Tracing mutations in a minibinder against BetI

The target was the transcriptional regulator BetI from Thalassovita, possibly a single domain of it.

Target sequence: MKEQMTFDPKRRAWLQAMAEHVLREGLRDASLRPLARAAGTSDRMLIYHFGSKDGVISALLLHLAQALTSHLDEALPSGRAETAVAVVEEVRALMQSDLGQGYMRLWFDILSVAAQADGPHRQAGHVLSDLFEGWLQKRLPDPSQASAILTLYEGVLVMDALDLSARADAALDLLD

Starting binder: SDSNKEIIKKLIERIKELKKQGFNNPMYDYLLEILEEMLDSGNYSSFVIAVIAYILQTLAEEEQ

Co-folded model of the target and the binder:
């Protein structure tokens, strides 16, 4: 009954392999070749099944979103925290896990590509940023601070990634 | 509240309508597969729905 190319169990296996690859190695350029190699297939087969290079990246983003949703539901508290500092520290702690480190590296690669041109990486960045802001709005004691706290957290993330956590700590002191 | 099941159904119908209009991007078939699996499993994540809606909007805009 699924007579078109719409049902292909290899698509799931490919996306899972590509997701594991990017969480280990990042997504530093827009080339499909490392993704195809990770999946054990070719650039042409990926384009055939996902429509374009942008389609492959979008499908990979969707796959990662599904995985992340499950992880977040298990890892982070619901309801409002008592302080904005507590919220930032929760996300900071999550980013120290193996999975969080994979997502952090991927986030930096998304930003690097997004800074150069419009495309699926910039659009992924917008979606992920909006979702994080929405999560902050539900978790922060003052939801109106969500954009400012998101922006501050991006600086914390950068300083932590450079092993300059004292600077990240100094930024958190401003929230006191 | 919890209207995510209805949102999923509306996204399915929108994709089917685009395909009926002759738009054949393979991503539409993949998005349908995911949406149908979400209905079957009862997993109605708002985050995943938002990502799907955004991808679909982007695809539809590129075809105009």
């Amino acid at each position: 009954m699924k007579e078109q190319m719409t049902f292909d169990p290899k698509r799931r296996a490919w996306l899972q392999a590509m997701a594991e690859h990017v969480l280990r190695e990042g997504l530093r350029d827009a080339s499909l070749r490392p993704l195809a190699r990770a999946a054990g297939t070719s650039d042409r087969m990926l384009i055939y099944h996902f429509g374009s290079k942008d389609g492959v990246i979008s499908a990979l983003l969707l796959h990662l979103a599904q995985a992340l949703t499950s992880h977040l539901d298990e890892a982070l508290p619901s309801g409002r925290a008592e302080t904005a500092v507590a919220v930032v520290e929760e996300v900071r702690a999550l980013m120290q896990s193996d999975l969080g480190q994979g997502y952090m590296r991927l986030w930096f690669d998304i930003l690097s590509v997004a800074a150069q041109a419009d495309g699926p990486h910039r659009q992924a960045g917008h979606v992920l940023s909006d979702l994080f802001e929405g999560w902050l709005q539900k978790r922060l004691p003052d939801p109106s601070q969500a954009s400012a706290i998101l922006t501050l957290y991006e600086g914390v993330l950068v300083m932590d990634a450079l092993d300059l956590s004292a600077r990240a700590d100094a930024a958190l002191d401003l929230l006191d | 509240s919890d209207s995510n099941k209805e949102i999923i159904k509306k996204l399915i119908e929108r994709i089917k309508e685009l395909k009926k209009q002759g738009f054949n991007n393979p991503m539409y078939d993949y998005l349908l597969e995911i949406l149908e699996e979400m209905l079957d499993s009862g997993n109605y994540s708002s985050f995943v729905i938002a990502v799907i809606a955004y991808i679909l909007q982007t695809l539809a805009e590129e075809e105009q």

Every structure and outcome here comes from computed predictions of the interface, and none from a measurement.

The first variant combined D29P and F47I, and the model suggested that the pair left affinity lower than in the starting design, which served as the initial template. The binder's Asp29, in helix 2, had only grazed target Arg11, while Phe47, in helix 3, had rested against target Ala65, Leu68, Leu128 and Leu131. The variant could not be placed reliably. Proline can disrupt a helix, but either mutation might have been responsible.

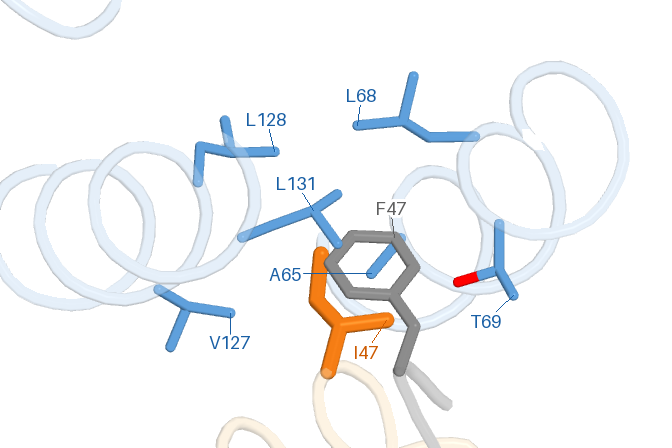
F47I near target Ala65, Leu68, Leu128 and Leu131, with the old side chain in gray, the new one in orange and target residues in blue. The close-ups each come from a single predicted structure, whose polar contacts are dashed; the description keeps to bonds found in a majority of the models.

Y30A was predicted to weaken binding. From helix 2, the binder's Tyr30 had reached target Arg11, Leu15, Phe50, Ala59 and Leu62. Alanine's methyl group cannot span such a broad, mostly nonpolar patch, which probably explains why no dependable binding arrangement emerged.

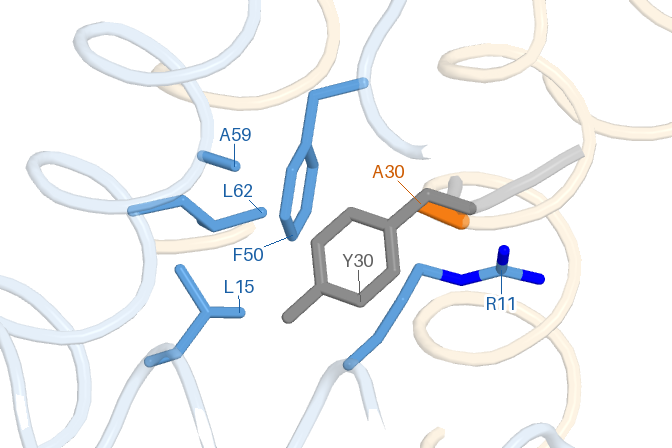
Y30A among target Arg11, Leu15, Phe50, Ala59 and Leu62.

Were Y54T adopted, the target was expected to be held about equally tightly. The binder's Tyr54, in helix 3, had lain against target Gln123 and Val127, and the shorter threonine merely brushed them. The ring apparently contributed little here, and the template kept its tyrosine.

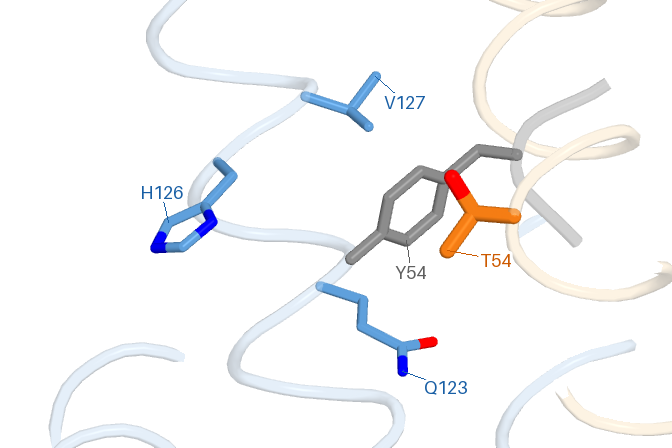
Y54T beside target Gln123, His126 and Val127.

With V48Y, the modelled complex seemed more loosely bound. The binder's Val48, in helix 3, had sat against target Gln66, and with tyrosine there the binder's placement became uncertain. A large ring may not fit where the compact valine did.

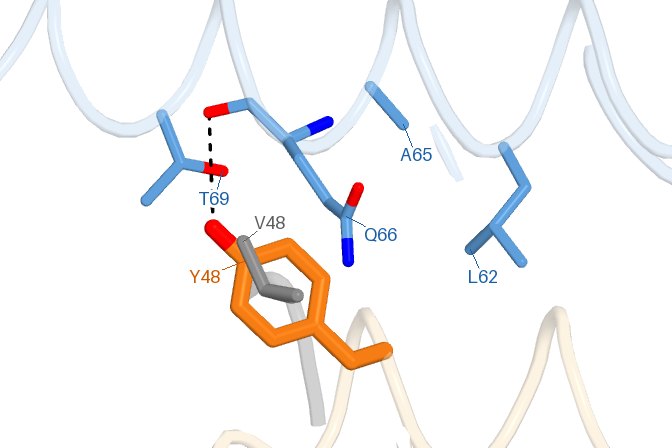
V48Y near target Leu62, Ala65, Gln66 and Thr69.

The model suggested that E33I with A50V lowered affinity. The binder's Glu33, in helix 2, had formed salt bridges with target Arg11 and Arg12, whereas Ala50, in helix 3, had no lasting contact with the target. No trustworthy complex came out. Losing a negative charge beside the arginines was a plausible cause, though the extra bulk at position 50 could also have mattered.

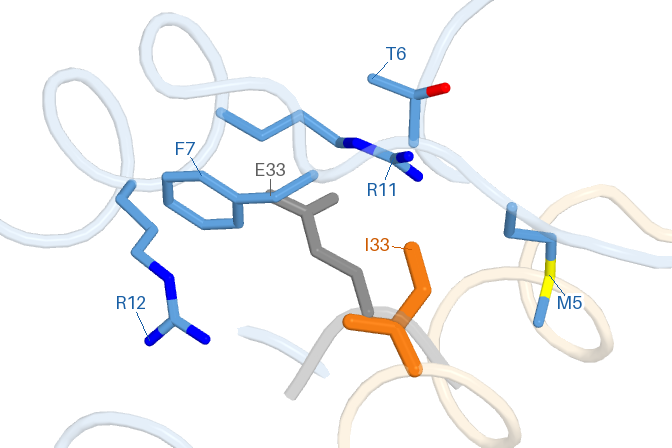
E33I near target Phe7, Arg11 and Arg12.

E37V together with V51L had essentially no effect on predicted binding, so neither was kept. In binder helix 2, valine gave up Glu37's salt bridge to target Arg12. In helix 3, Val51 had touched target Leu61 and Leu62, and leucine retained only Leu62, a residue that binder Tyr30 no longer reached. These contacts may have been minor, or their loss may have been offset.

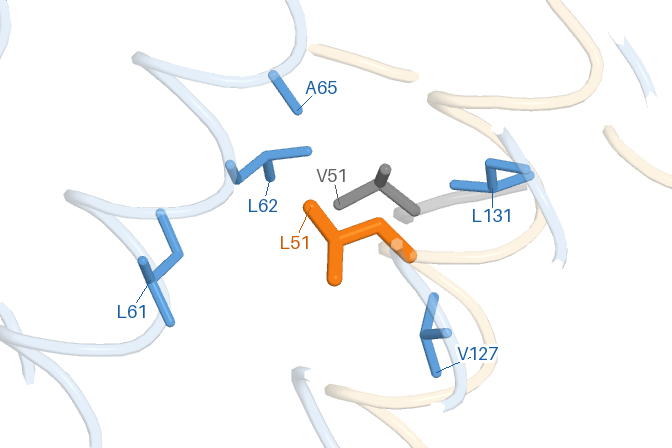
V51L near target Leu61, Leu62, Ala65 and Val127.

With M27Y and V48T in place, the target was predicted to be held more weakly. The binder's Met27, in helix 2, had nestled against target Phe50, Gly55 and Ala59, and Val48 against Gln66. The variant had no well-defined position on the target. A rigid ring might suit that close approach less than flexible methionine, and threonine made position 48 more polar, but the effects could not be separated.

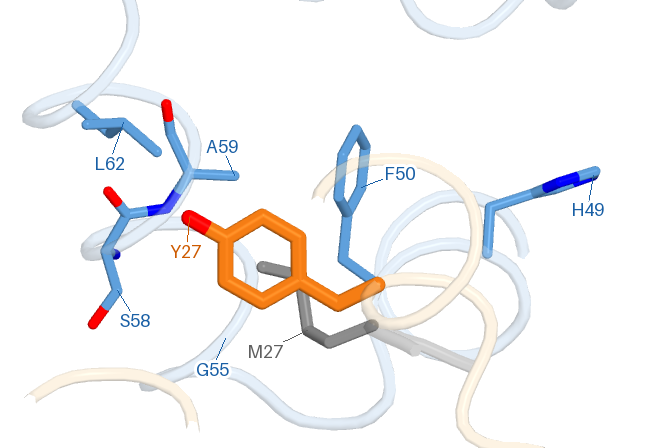
M27Y near target Phe50, Gly55 and Ala59.

With E33Q and V48L, the computed complex seemed looser. Glutamine kept the shape of binder Glu33 but lacked the charge that had paired with target Arg11 and Arg12, while leucine enlarged the side chain facing target Gln66. The model could not settle on an arrangement, and either mutation could account for that.

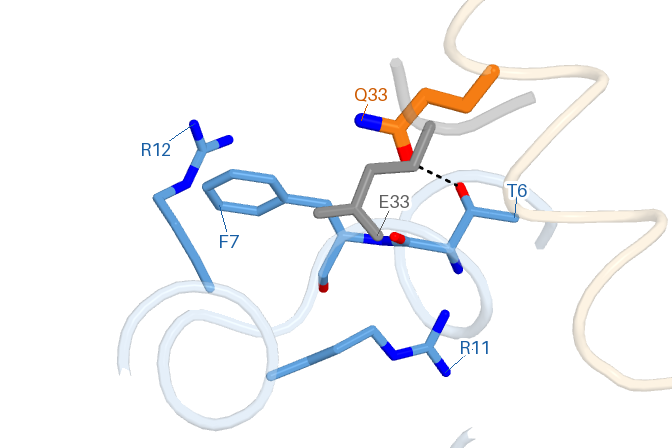
E33Q beside target Arg11 and Arg12.

The model suggested that V51Y with Y54F left affinity far higher than before. The binder's Tyr51 kept valine's contacts with target Leu61 and Leu62 and extended to Ala65, Gln123, Ala124 and Val127. Phe54 touched target Gln123 and Val127, as tyrosine had. Elsewhere, binder Tyr30, Phe47 and Ile55 let go of target Leu62, Leu68 and Ser58, respectively. A ring bridging two helical stretches of the target was the likeliest source of the gain, although the mutations arrived together. This variant became the template.

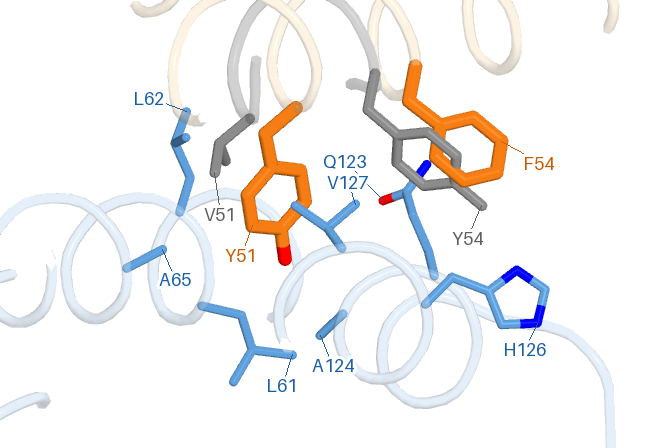
V51Y and Y54F near target Leu61, Leu62, Gln123, Ala124 and Val127.

F47P improved predicted binding and was carried forward. In the template, binder Phe47 had contacted target Ala65, Val127, Leu128 and Leu131; proline sat against Val127, Asp130 and Leu131. Binder Tyr51 gained a hydrogen bond to the backbone of target Pro120, and Phe54 reached Gly119 and Pro120, while binder Tyr30, Ile34 and Glu37 lost touch with target Phe50, Leu62 and Phe7, respectively. Position 47 lies in the first turn of helix 3, where proline is well tolerated, and its small ring may have let the helix settle differently.

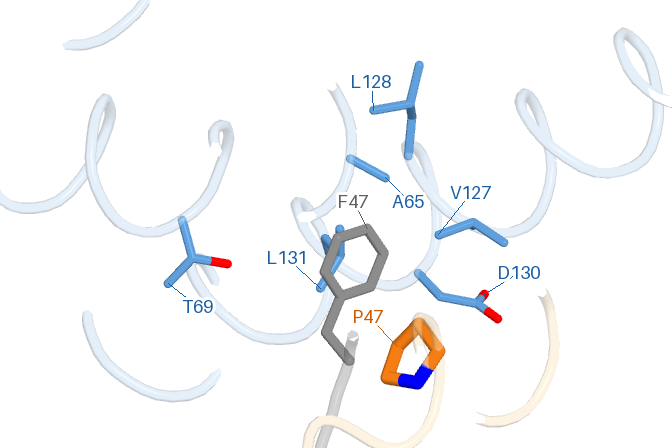
F47P near target Val127, Leu128, Asp130 and Leu131.

Were I34V adopted, the target was expected to be held more tightly, and it too joined the template. The binder's Ile34, in helix 2, had been leaning on target Gln66, whereas valine met Leu62, perhaps a better partner for a nonpolar side chain. Binder Glu62 also no longer lay close to the similarly charged target Asp54.

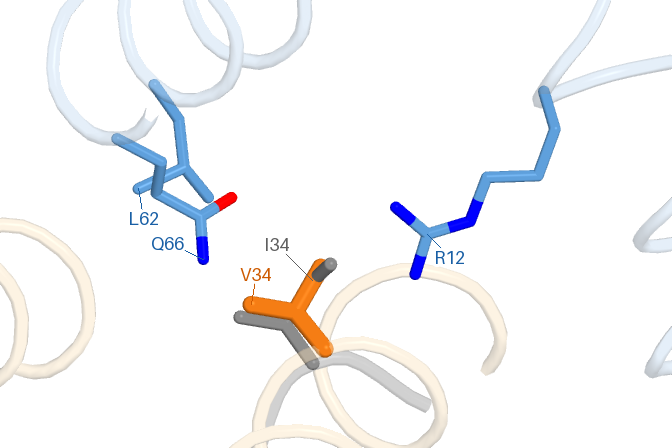
I34V near target Arg12, Leu62 and Gln66.

With S46E, the modelled complex seemed just as tightly bound, and the template stayed unchanged. Neither serine nor glutamate, at the start of binder helix 3, engaged the target consistently. Binder Glu62 was again near target Asp54, which hinted that this repulsion mattered little.

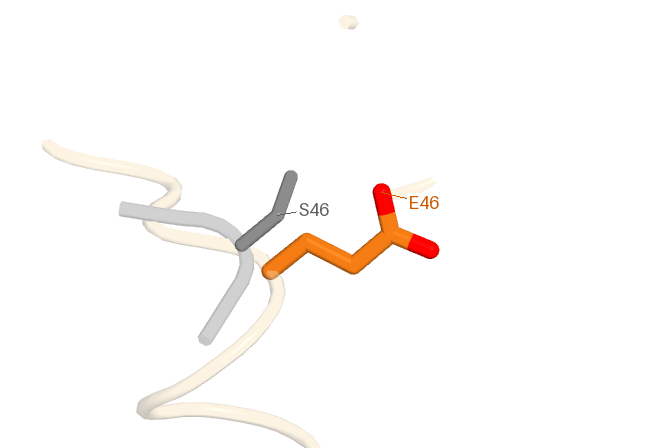
S46E, with no target residue close enough to be drawn.

The model suggested that Y51I left affinity far lower. The binder's Tyr51 had contacted target Leu61, Leu62, Gln123, Ala124 and Val127 and hydrogen-bonded to the backbone of Pro120. Isoleucine reached only Leu62 and Val127, and binder Pro47 lost target Asp130. This single mutation isolated the value of Tyr51: being hydrophobic was apparently not enough without the ring's reach and perhaps its hydroxyl.

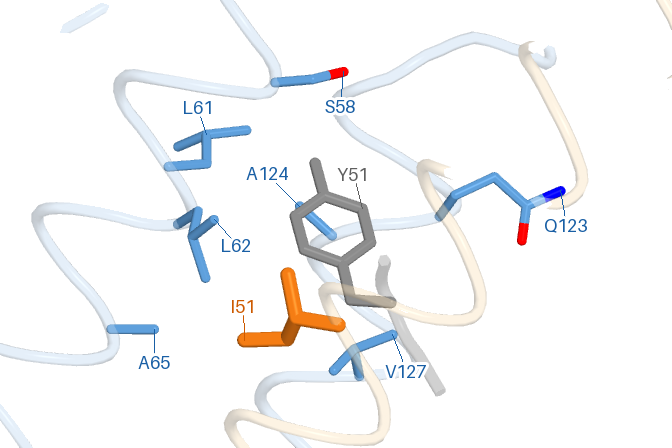
Y51I among target Leu61, Leu62, Gln123, Ala124 and Val127.

Y30R with E33K greatly weakened predicted binding. The binder's Tyr30 had been covering target Arg11, Leu15, Phe50 and Ala59, and Glu33 had been paired with Arg11 and Arg12. No credible docking remained. Both mutations put positive charge near the target's arginines, so repulsion probably compounded the loss of the ring and the salt bridges.

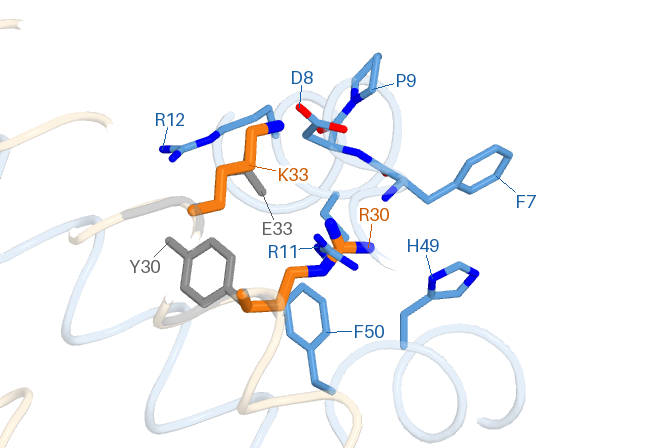
Y30R and E33K, laid onto the template's pose, near target Arg11, Arg12 and Phe50.

With T58Q in place, the target was predicted to be held about as tightly as before, and the mutation was not retained. Neither side chain at this position in binder helix 3 made a stable contact with the target. Binder Glu62 once more approached target Asp54 without evident cost.

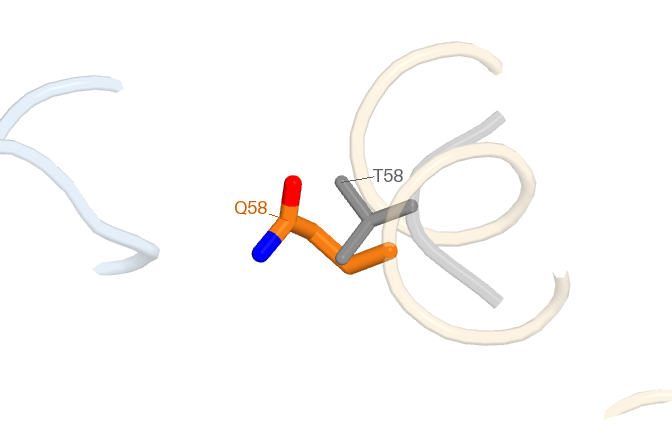
T58Q, with no target residue near enough to be shown.

With E37S and Y51I, the computed complex seemed much more loosely bound. Serine dropped the salt bridge from binder Glu37 to target Arg12. Isoleucine again touched only target Leu62 and Val127, without tyrosine's hydrogen bond. Since Y51I had produced a large drop by itself, it probably explained most of this one.

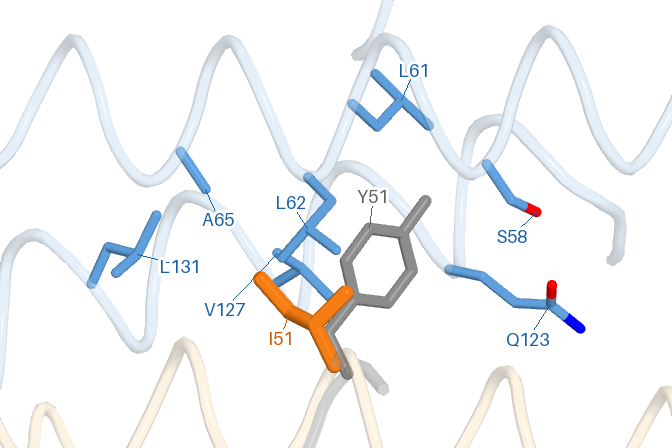
Y51I near target Leu61, Leu62, Gln123 and Val127.

The model suggested that E37Q left affinity about where it was, and the template kept its glutamate. The binder's salt bridge to target Arg12 gave way to a glancing contact. With nothing else mutated, this was the clearest sign that the charge at position 37 was dispensable.

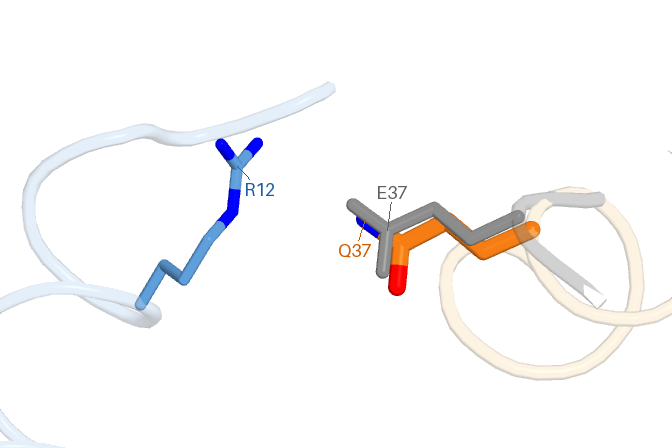
E37Q beside target Arg12.

Y30D was predicted to weaken binding greatly. Aspartate replaced the binder ring that had lain across target Arg11, Leu15, Phe50 and Ala59, and the complex could no longer be modelled with confidence. Although its charge complements arginine, aspartate was probably too short and too polar for the rest of this patch.

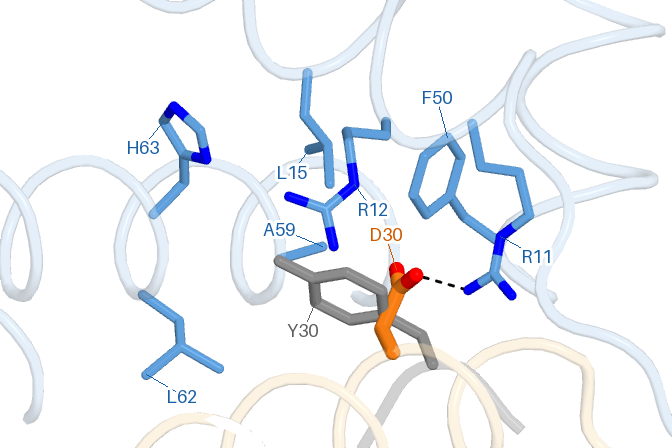
Y30D among target Arg11, Leu15, Phe50 and Ala59.

The best design overall carried I34V, F47P, V51Y and Y54F. It had a confidently modelled interface and was predicted to bind far better than the starting design.

Final binder: SDSNKEIIKKLIERIKELKKQGFNNPMYDYLLEVLEEMLDSGNYSSPVIAYIAFILQTLAEEEQ

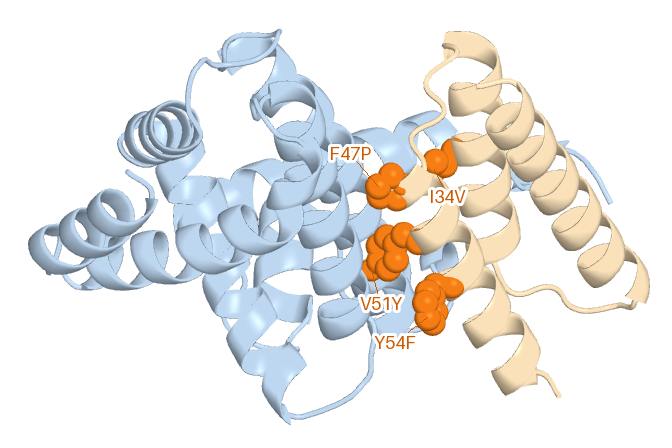
The whole final complex, with the target in pale blue, the binder in pale orange and the side chains that differ from the start as orange spheres.

For this target, the predictions favored a tyrosine on each of the binder's contacting helices. Tyr30 covered the patch around target Leu15, Phe50 and Ala59, while Tyr51 stretched from target Leu61 and Leu62 to Gln123, Ala124 and Val127, with a hydrogen bond to the Pro120 backbone. Around them, compact nonpolar binder residues did well: Val34 against target Leu62, Pro47 against Val127 and Leu131, and Val48 against Gln66.

The predictions also supported keeping binder Glu33 opposite target Arg11 and Arg12, and Met27 against target Phe50, Gly55 and Ala59, though neither was mutated alone. Binder positions 37, 46 and 58 tolerated polar substitutions, as did position 54 in the starting design. The choices to avoid, by these calculations, were a small or charged residue at binder position 30, a shorter aliphatic side chain in place of Tyr51, a bulky ring at position 48 and, probably, positive charge facing the target's arginines.